# A minibinder against an actinomycete YbaB/EbfC protein

The starting design is a 75-residue minibinder that sits against a YbaB/EbfC family nucleoid-associated protein from Actinomycetes. Structures and outcomes alike are computed here; none comes from an assay.

Starting design: SRRRRRRLTKMALEMVLDGMEEAAEEEGEDVEVTIEPGGDPSDLALVAYELMKKLGVEIPEEVKELAREVAEELQ

Target: MDLTAARIDEINRELGTLEGHAESRSGLVEAVVGVCHELRSLSIDPRVYRERDVEALAGDITEAMRAACAEVDRKAFAVGRVLLPDGADSATAALAYDPLLHELEKLIGKGPNESRW

Structure prediction before any mutation:
């Protein structure tokens, strides 16, 4: 296995461990997502049924999920920066890391076709 | 339709709130609800559906149908 493949494997392993955690501003909803924005956990504080505001609950869920996605994106970007060679330009990175790495950058940046929130 | 999805999702969330209240009455204390979805529910309708399943709330057939439709769209 050459050095480029070993670095790609390392990046994939690190990305797979990342989670984004966020609460809605109310503190009533918490979401945890993975690097592909998959919802891994959602928790709802029981105080929501005392308020009985369905629109607020829907907003809190959406807010928490979007904020968690933003956090994991930041973490994924930081991982990519640390694991890629310092000083590598985009042309050098493309040659060294091939289209797979480019697809990983799309996954850890903005996924225009996968965002529904 | 988007109007139907919004209506059914709102109804589902209302039933989630009712289910949380009922669970609290049975347990004698407030109950936090946590879901760990097996798939990737990127839509509020799917989140509501999973919450209803977790709470054991009777799920209306229209809500089940919506969940299937949304899940197919995400594939």
């Amino acid at each position: 296995m050459d050095l480029t493949a070993a670095r790609i494997d390392e990046i994939n392993r690190e990305l797979g461990t990342l989670e984004g955690h966020a609460e809605s501003r109310s503190g009533l909803v918490e979401a945890v997502v993975g690097v592909c924005h998959e919802l891994r956990s959602l928790s709802i504080d029981p105080r929501v049924y005392r308020e009985r505001d369905v629109e607020a609950l829907a907003g809190d869920i959406t807010e928490a999920m979007r904020a968690a996605c933003a956090e994991v994106d930041r973490k994924a970007f930081a991982v990519g920066r640390v694991l890629l060679p310092d000083g590598a330009d985009s042309a050098t990175a493309a040659l060294a890391y091939d289209p797979l790495l480019h697809e990983l950058e799309k996954l850890i940046g903005k996924g225009p076709n996968e965002s529904r929130w | 339709s988007r109007r139907r999805r919004r209506r059914l999702t709102k109804m589902a969330l209302e039933m989630v709130l009712d289910g949380m209240e009922e669970a609290a009455e049975e347990e004698g204390e407030d109950v936090e609800v946590t879901i760990e979805p097996g798939g990737d529910p990127s839509d509020l309708a799917l989140v509501a559906y999973e919450l209803m399943k977790k709470l054991g709330v009777e799920i209306p057939e229209e809500v089940k149908e919506l969940a299937r439709e949304v899940a197919e769209e995400l594939q």

The binder's first helix lays L13, L17 and M20 across the target surface running from I44 to A58. Beside them, binder K10 forms a salt bridge with target E55, and binder D18 and E21 pair with target R52. A short binder strand runs alongside a target strand, its V33 and I35 making backbone hydrogen bonds to target I44 and L42. The following loop passes target E38, L39 and W117, and the second helix brings binder L44 and V47 against target I61.

Each step mutates the current lead, meaning the best binder design so far.

## Step 1: A24N

Binder A24, in the first helix, rests on target Y49. With A24N, binding is expected to stay level, and the starting design remains the lead. The asparagine keeps the packing and adds a hydrogen bond to Y49, but binder M20 loses touch with that ring, so the changes may cancel.

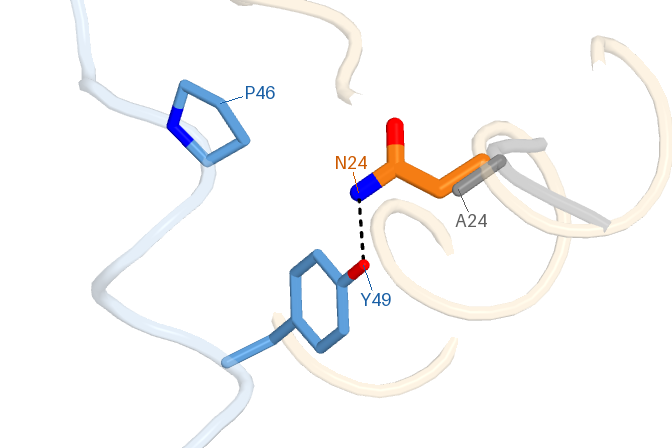
A24N beside target P46 and Y49, with the old side chain gray, the new one orange and target residues blue. Each close-up shows one of several predicted models, with close polar atoms joined by dashes; the description keeps to bonds found in a majority of the models.

## Step 2: S42L+D43S

In the loop before the second helix, binder S42 lies against target W117, which binder D43 only grazes. The prediction is an affinity gain, and S42L+D43S becomes the current lead.

The new leucine reaches target V33, H37, L39, M65, C69 and P112, while the new serine just brushes M65. Nearby, binder G39 gains a backbone hydrogen bond to target L39, and binder L44 picks up target W117. Covering a largely hydrophobic patch is the likely benefit, although removing the aspartate's charge could also matter, and the two effects are not separated.

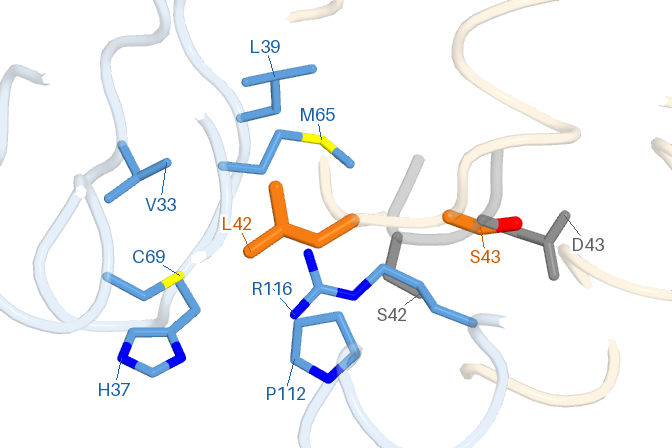
S42L+D43S with target V33, H37, L39, M65, C69, P112 and R116.

## Step 3: E14Q+L17D

Both positions are in the first helix: binder E14 touches target V54, and binder L17 nestles among target V48, Y49, R52, V54 and L57. The pair sharply reduces predicted binding and is dropped. The variant cannot be placed reliably on the target, so there are no new contacts to read. I suspect the cost of burying a carboxylate where leucine sat, though neither mutation is tested alone.

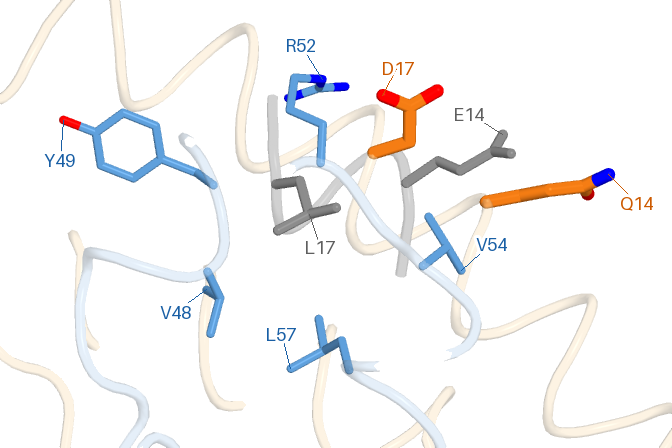
E14Q+L17D laid onto the earlier design's pose, with target V48, Y49, R52, V54 and L57.

## Step 4: I35W+L42W

Binder I35 meets target L42 through both backbone and side chain, while the binder's own L42 occupies the patch around target V33 and M65. With both tryptophans in, binding is expected to fall far below the current lead's.

Binder W35 keeps the strand pairing, but W42 reaches only target L39, M65 and P112, and binder V47 comes away from target L42 and M65. One or both rings are probably too bulky for the surfaces to close.

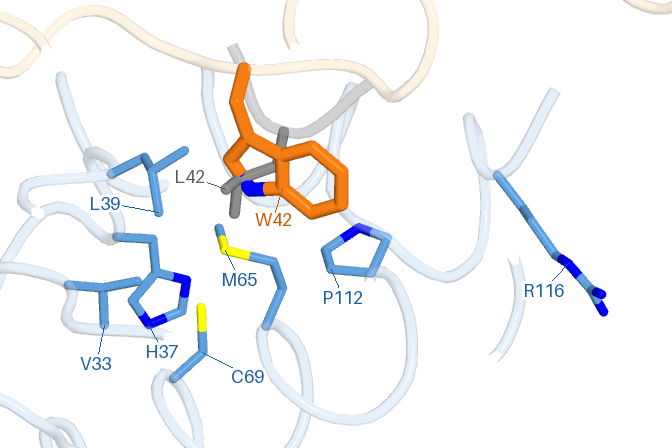
L42W with target V33, H37, L39, M65, C69, P112 and R116.

## Step 5: L44A

Binder L44, in the second helix, contacts target A58, I61 and W117. Here the forecast is a large affinity loss. Alanine makes no lasting target contact, and the hydrogen bond from binder G39 goes too. A methyl group seems too short to fill the space, which may also loosen the neighbouring loop.

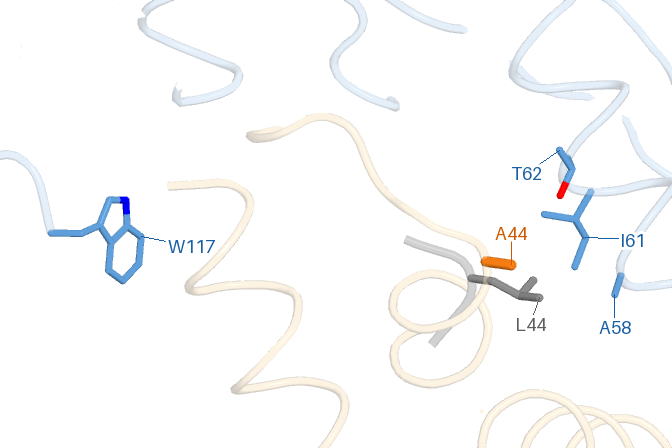
L44A with target A58, I61, T62 and W117.

## Step 6: P41H

In the current lead, the binder's loop residue P41 has no consistent target partner. P41H does essentially nothing to predicted binding and is not kept. Histidine finds target L39 while binder L42 loses target V33, plausibly an even trade.

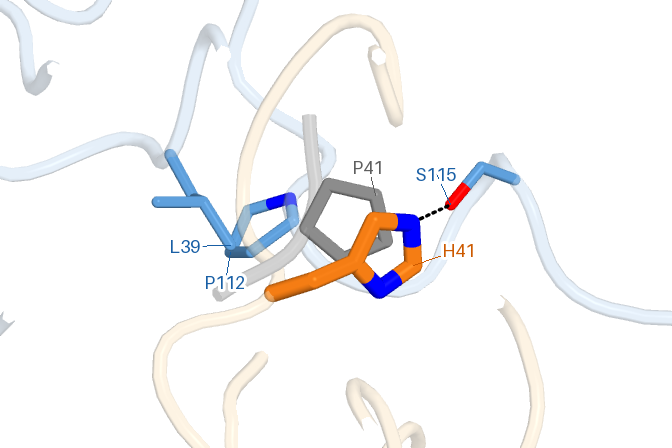
P41H near target L39, P112 and S115.

## Step 7: I35T

Binder I35 hydrogen-bonds to the backbone of target L42 and leans on that residue. With threonine there, binding is expected to decrease. The backbone bond survives, but the packing from position 35 disappears, as do contacts from binder L42 to target H37 and binder L44 to target W117. Threonine suits strands well, so the likelier problem is its smaller, more polar side chain.

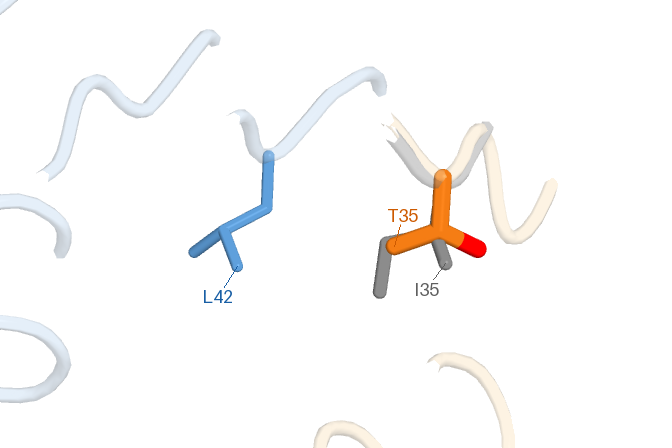
I35T opposite target L42.

## Step 8: E14S

Binder E14 lies against target V54. E14S is predicted to be neutral for affinity, and the lead stands. Serine only skims V54, suggesting that this contact matters little. That adds to the suspicion that L17D does the damage in step 3.

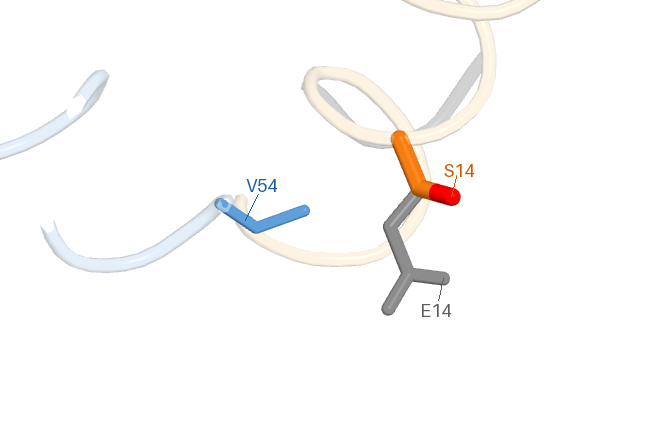
E14S beside target V54.

## Step 9: K10R+G39K

Binder K10 touches target V54 and pairs with target E55, while binder G39 bonds to the backbone of target L39. Together the mutations leave modelled binding about where it was, and neither is retained. Arginine reproduces the packing and salt bridge, as its positive charge would suggest. Binder K39 gives up the backbone bond and hardly reaches target E38, so that bond may be dispensable.

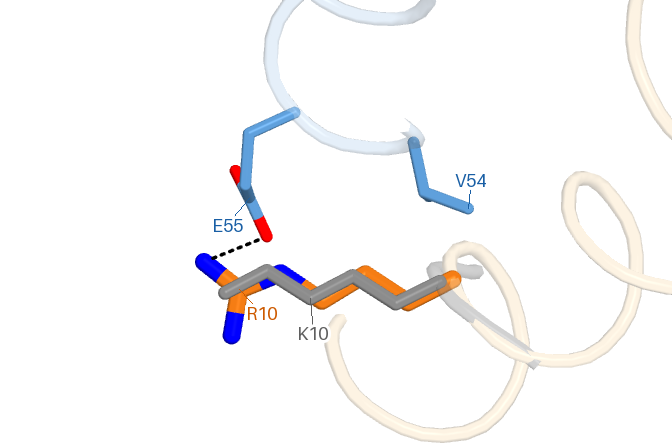
K10R with target V54 and E55.

## Step 10: V31I

Binder V31, in the loop before the strand, makes glancing contact with target P46. With V31I, binding is expected to match the current lead's, which stays in place. Isoleucine also only grazes P46, so its extra carbon apparently finds little to cover.

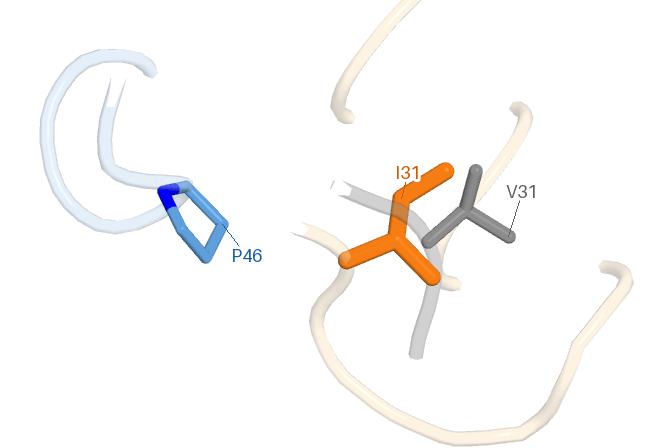
V31I near target P46.

## Step 11: L13R+I35E

Binder L13 sits on target V54 and A58, and binder I35 on target L42. The pair brings a predicted severe loss of affinity, with no trustworthy bound arrangement. Putting charges into two hydrophobic contacts is a plausible cause, but their shares cannot be assigned.

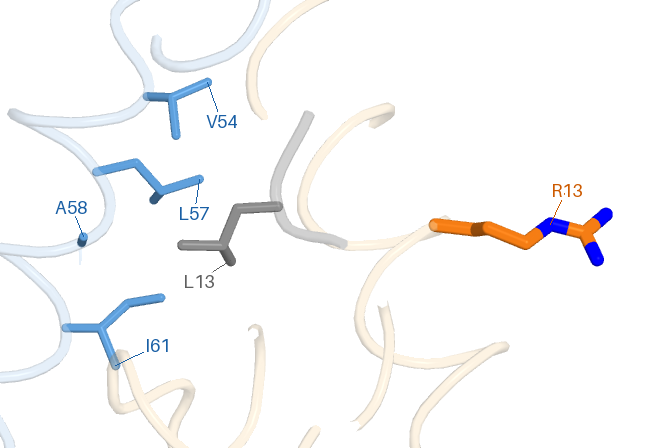
L13R laid onto the earlier design's pose, with target V54, L57, A58 and I61.

## Step 12: L44P+L74V

Binder L44 engages target A58, I61 and W117, whereas binder L74, in the third helix, has no stable target contact. The combination reduces predicted binding. Proline retains only W117, and the valine remains unengaged. Lost packing against target A58 and I61 would fit step 5, although the contacts do not establish why this pair costs less than L44A.

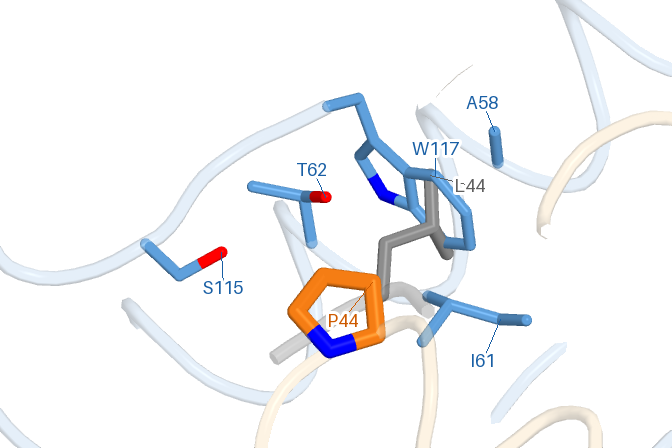
L44P with target A58, I61, T62, S115 and W117.

## Step 13: E32D

Binder E32, just before the strand, brushes target S43, I44 and P46. With E32D, binding is expected to hold steady, and the lead is unchanged. The aspartate lies near the like charge of target D45 without evident penalty, perhaps because water screens the pair.

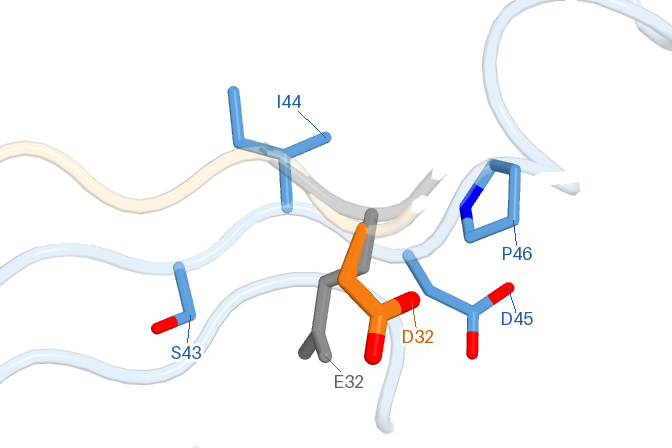
E32D with target S43, I44, D45 and P46.

## Step 14: S43Q

Binder S43, introduced in step 2, lightly touches target M65. The prediction for S43Q is no real change in affinity, so serine stays. Glutamine reaches target W117, but a flexible polar side chain may gain little from lying there.

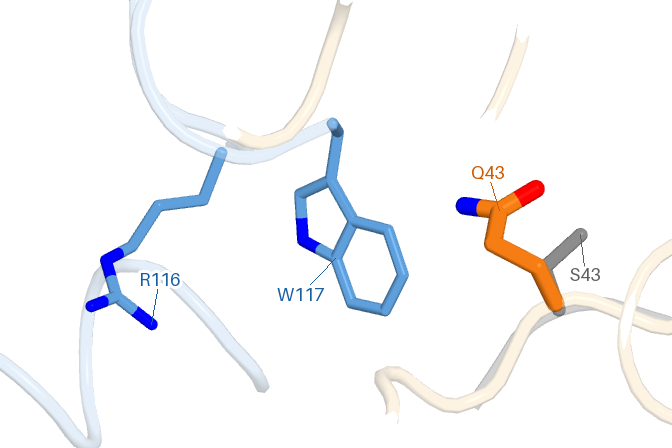
S43Q near target R116 and W117.

## Step 15: L13F+A24G

Along the first helix, binder L13 contacts target V54 and A58, and binder A24 contacts target Y49. The two mutations weaken modelled binding. Phenylalanine keeps V54 and exchanges A58 for target L57 and I61, while glycine loses Y49. The larger ring may shift the helix, or glycine may destabilize it and cost packing; either could explain the result.

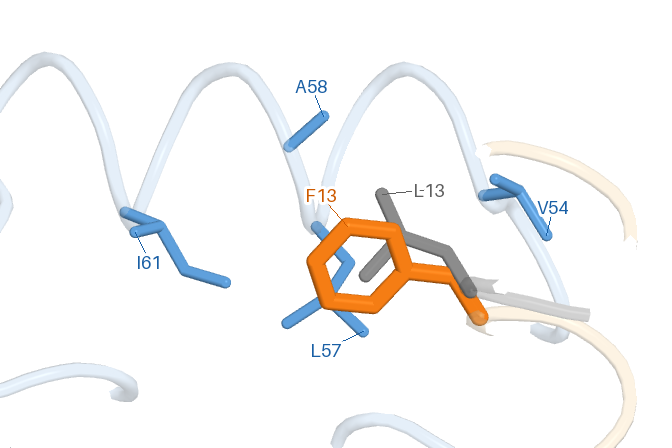
L13F with target V54, L57, A58 and I61.

## Step 16: L74Y

Binder L74, near the C terminus, has no persistent target contact. With L74Y, binding is expected to stay level, and leucine is kept. Tyrosine finds no regular partner either, consistent with a position outside the interface.

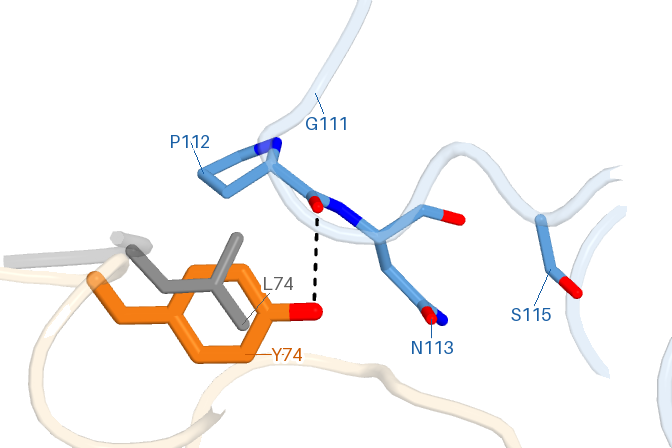
L74Y with target G111, P112, N113 and S115.

## Step 17: T9I

Binder T9, in the first helix, makes no sustained contact with the target. The forecast is an affinity gain, and T9I joins the current lead. Isoleucine settles against target W117, which binder L44 also touches. Extra hydrophobic cover for the indole probably outweighs the contacts lost between binder L17 and target V54 and between binder V47 and target M65.

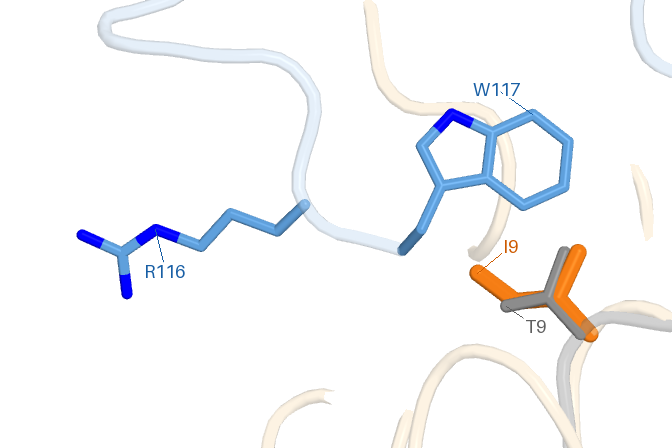
T9I beside target R116 and W117.

## Step 18: L44N

In the new lead, binder L44 still rests on target A58, I61 and W117. L44N greatly reduces predicted binding. Asparagine keeps W117 and hydrogen-bonds to target T62, but lets go of A58 and I61. Alanine and proline lose those same partners, so the polar bond appears to be a poor substitute for that packing.

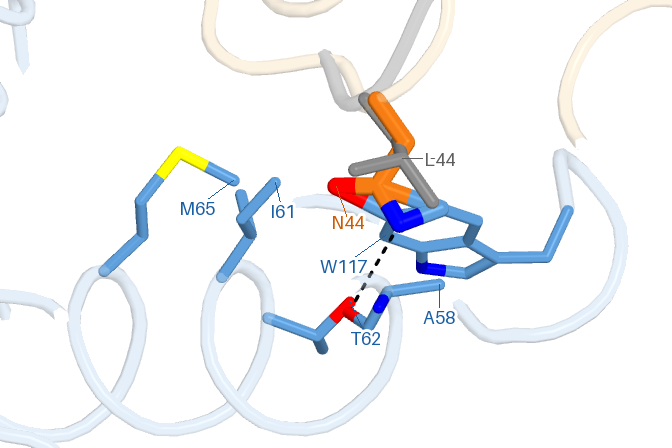
L44N with target A58, I61, T62, M65 and W117.

## The final design and what the target wants

The best design is the one from step 17, carrying T9I+S42L+D43S. It is predicted to bind far better than the start, with a confidently modelled interface.

Final design: SRRRRRRLIKMALEMVLDGMEEAAEEEGEDVEVTIEPGGDPLSLALVAYELMKKLGVEIPEEVKELAREVAEELQ

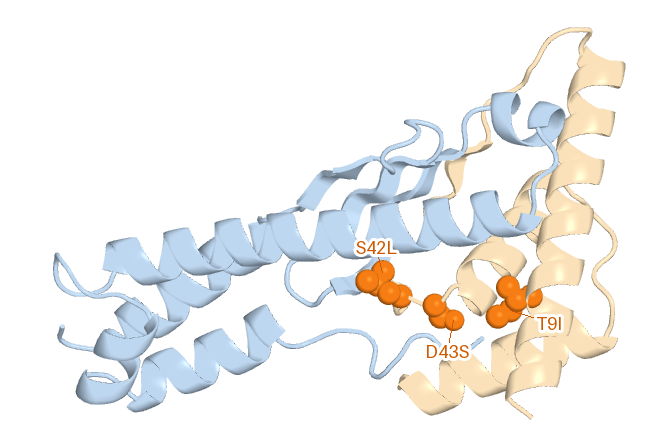
The final complex, with the target pale blue, the binder pale orange and the side chains changed by T9I+S42L+D43S as orange spheres.

The predictions favor medium-sized aliphatic side chains at the heart of the interface. The clearest cases are binder L44 against target A58 and I61, binder I35 against target L42, and binder I9 against target W117. Paired mutations also point to leucine at binder 42 for the patch around target L39 and M65, and at binder 13 and 17 for the helical surface around target L57.

The strand pairing and the salt bridges to target R50, R52 and E55 persist in the final design, though their worth is not tested directly. Binder positions 14, 31, 32, 41, 43 and 74 tolerate the single mutations tried, as does 24 with asparagine, without predicted gain.

At the hydrophobic positions, the predictions argue against shortening side chains or making them polar, even for a new hydrogen bond. Charges and bulky aromatic rings there also look unfavorable, although that evidence comes only from paired mutations.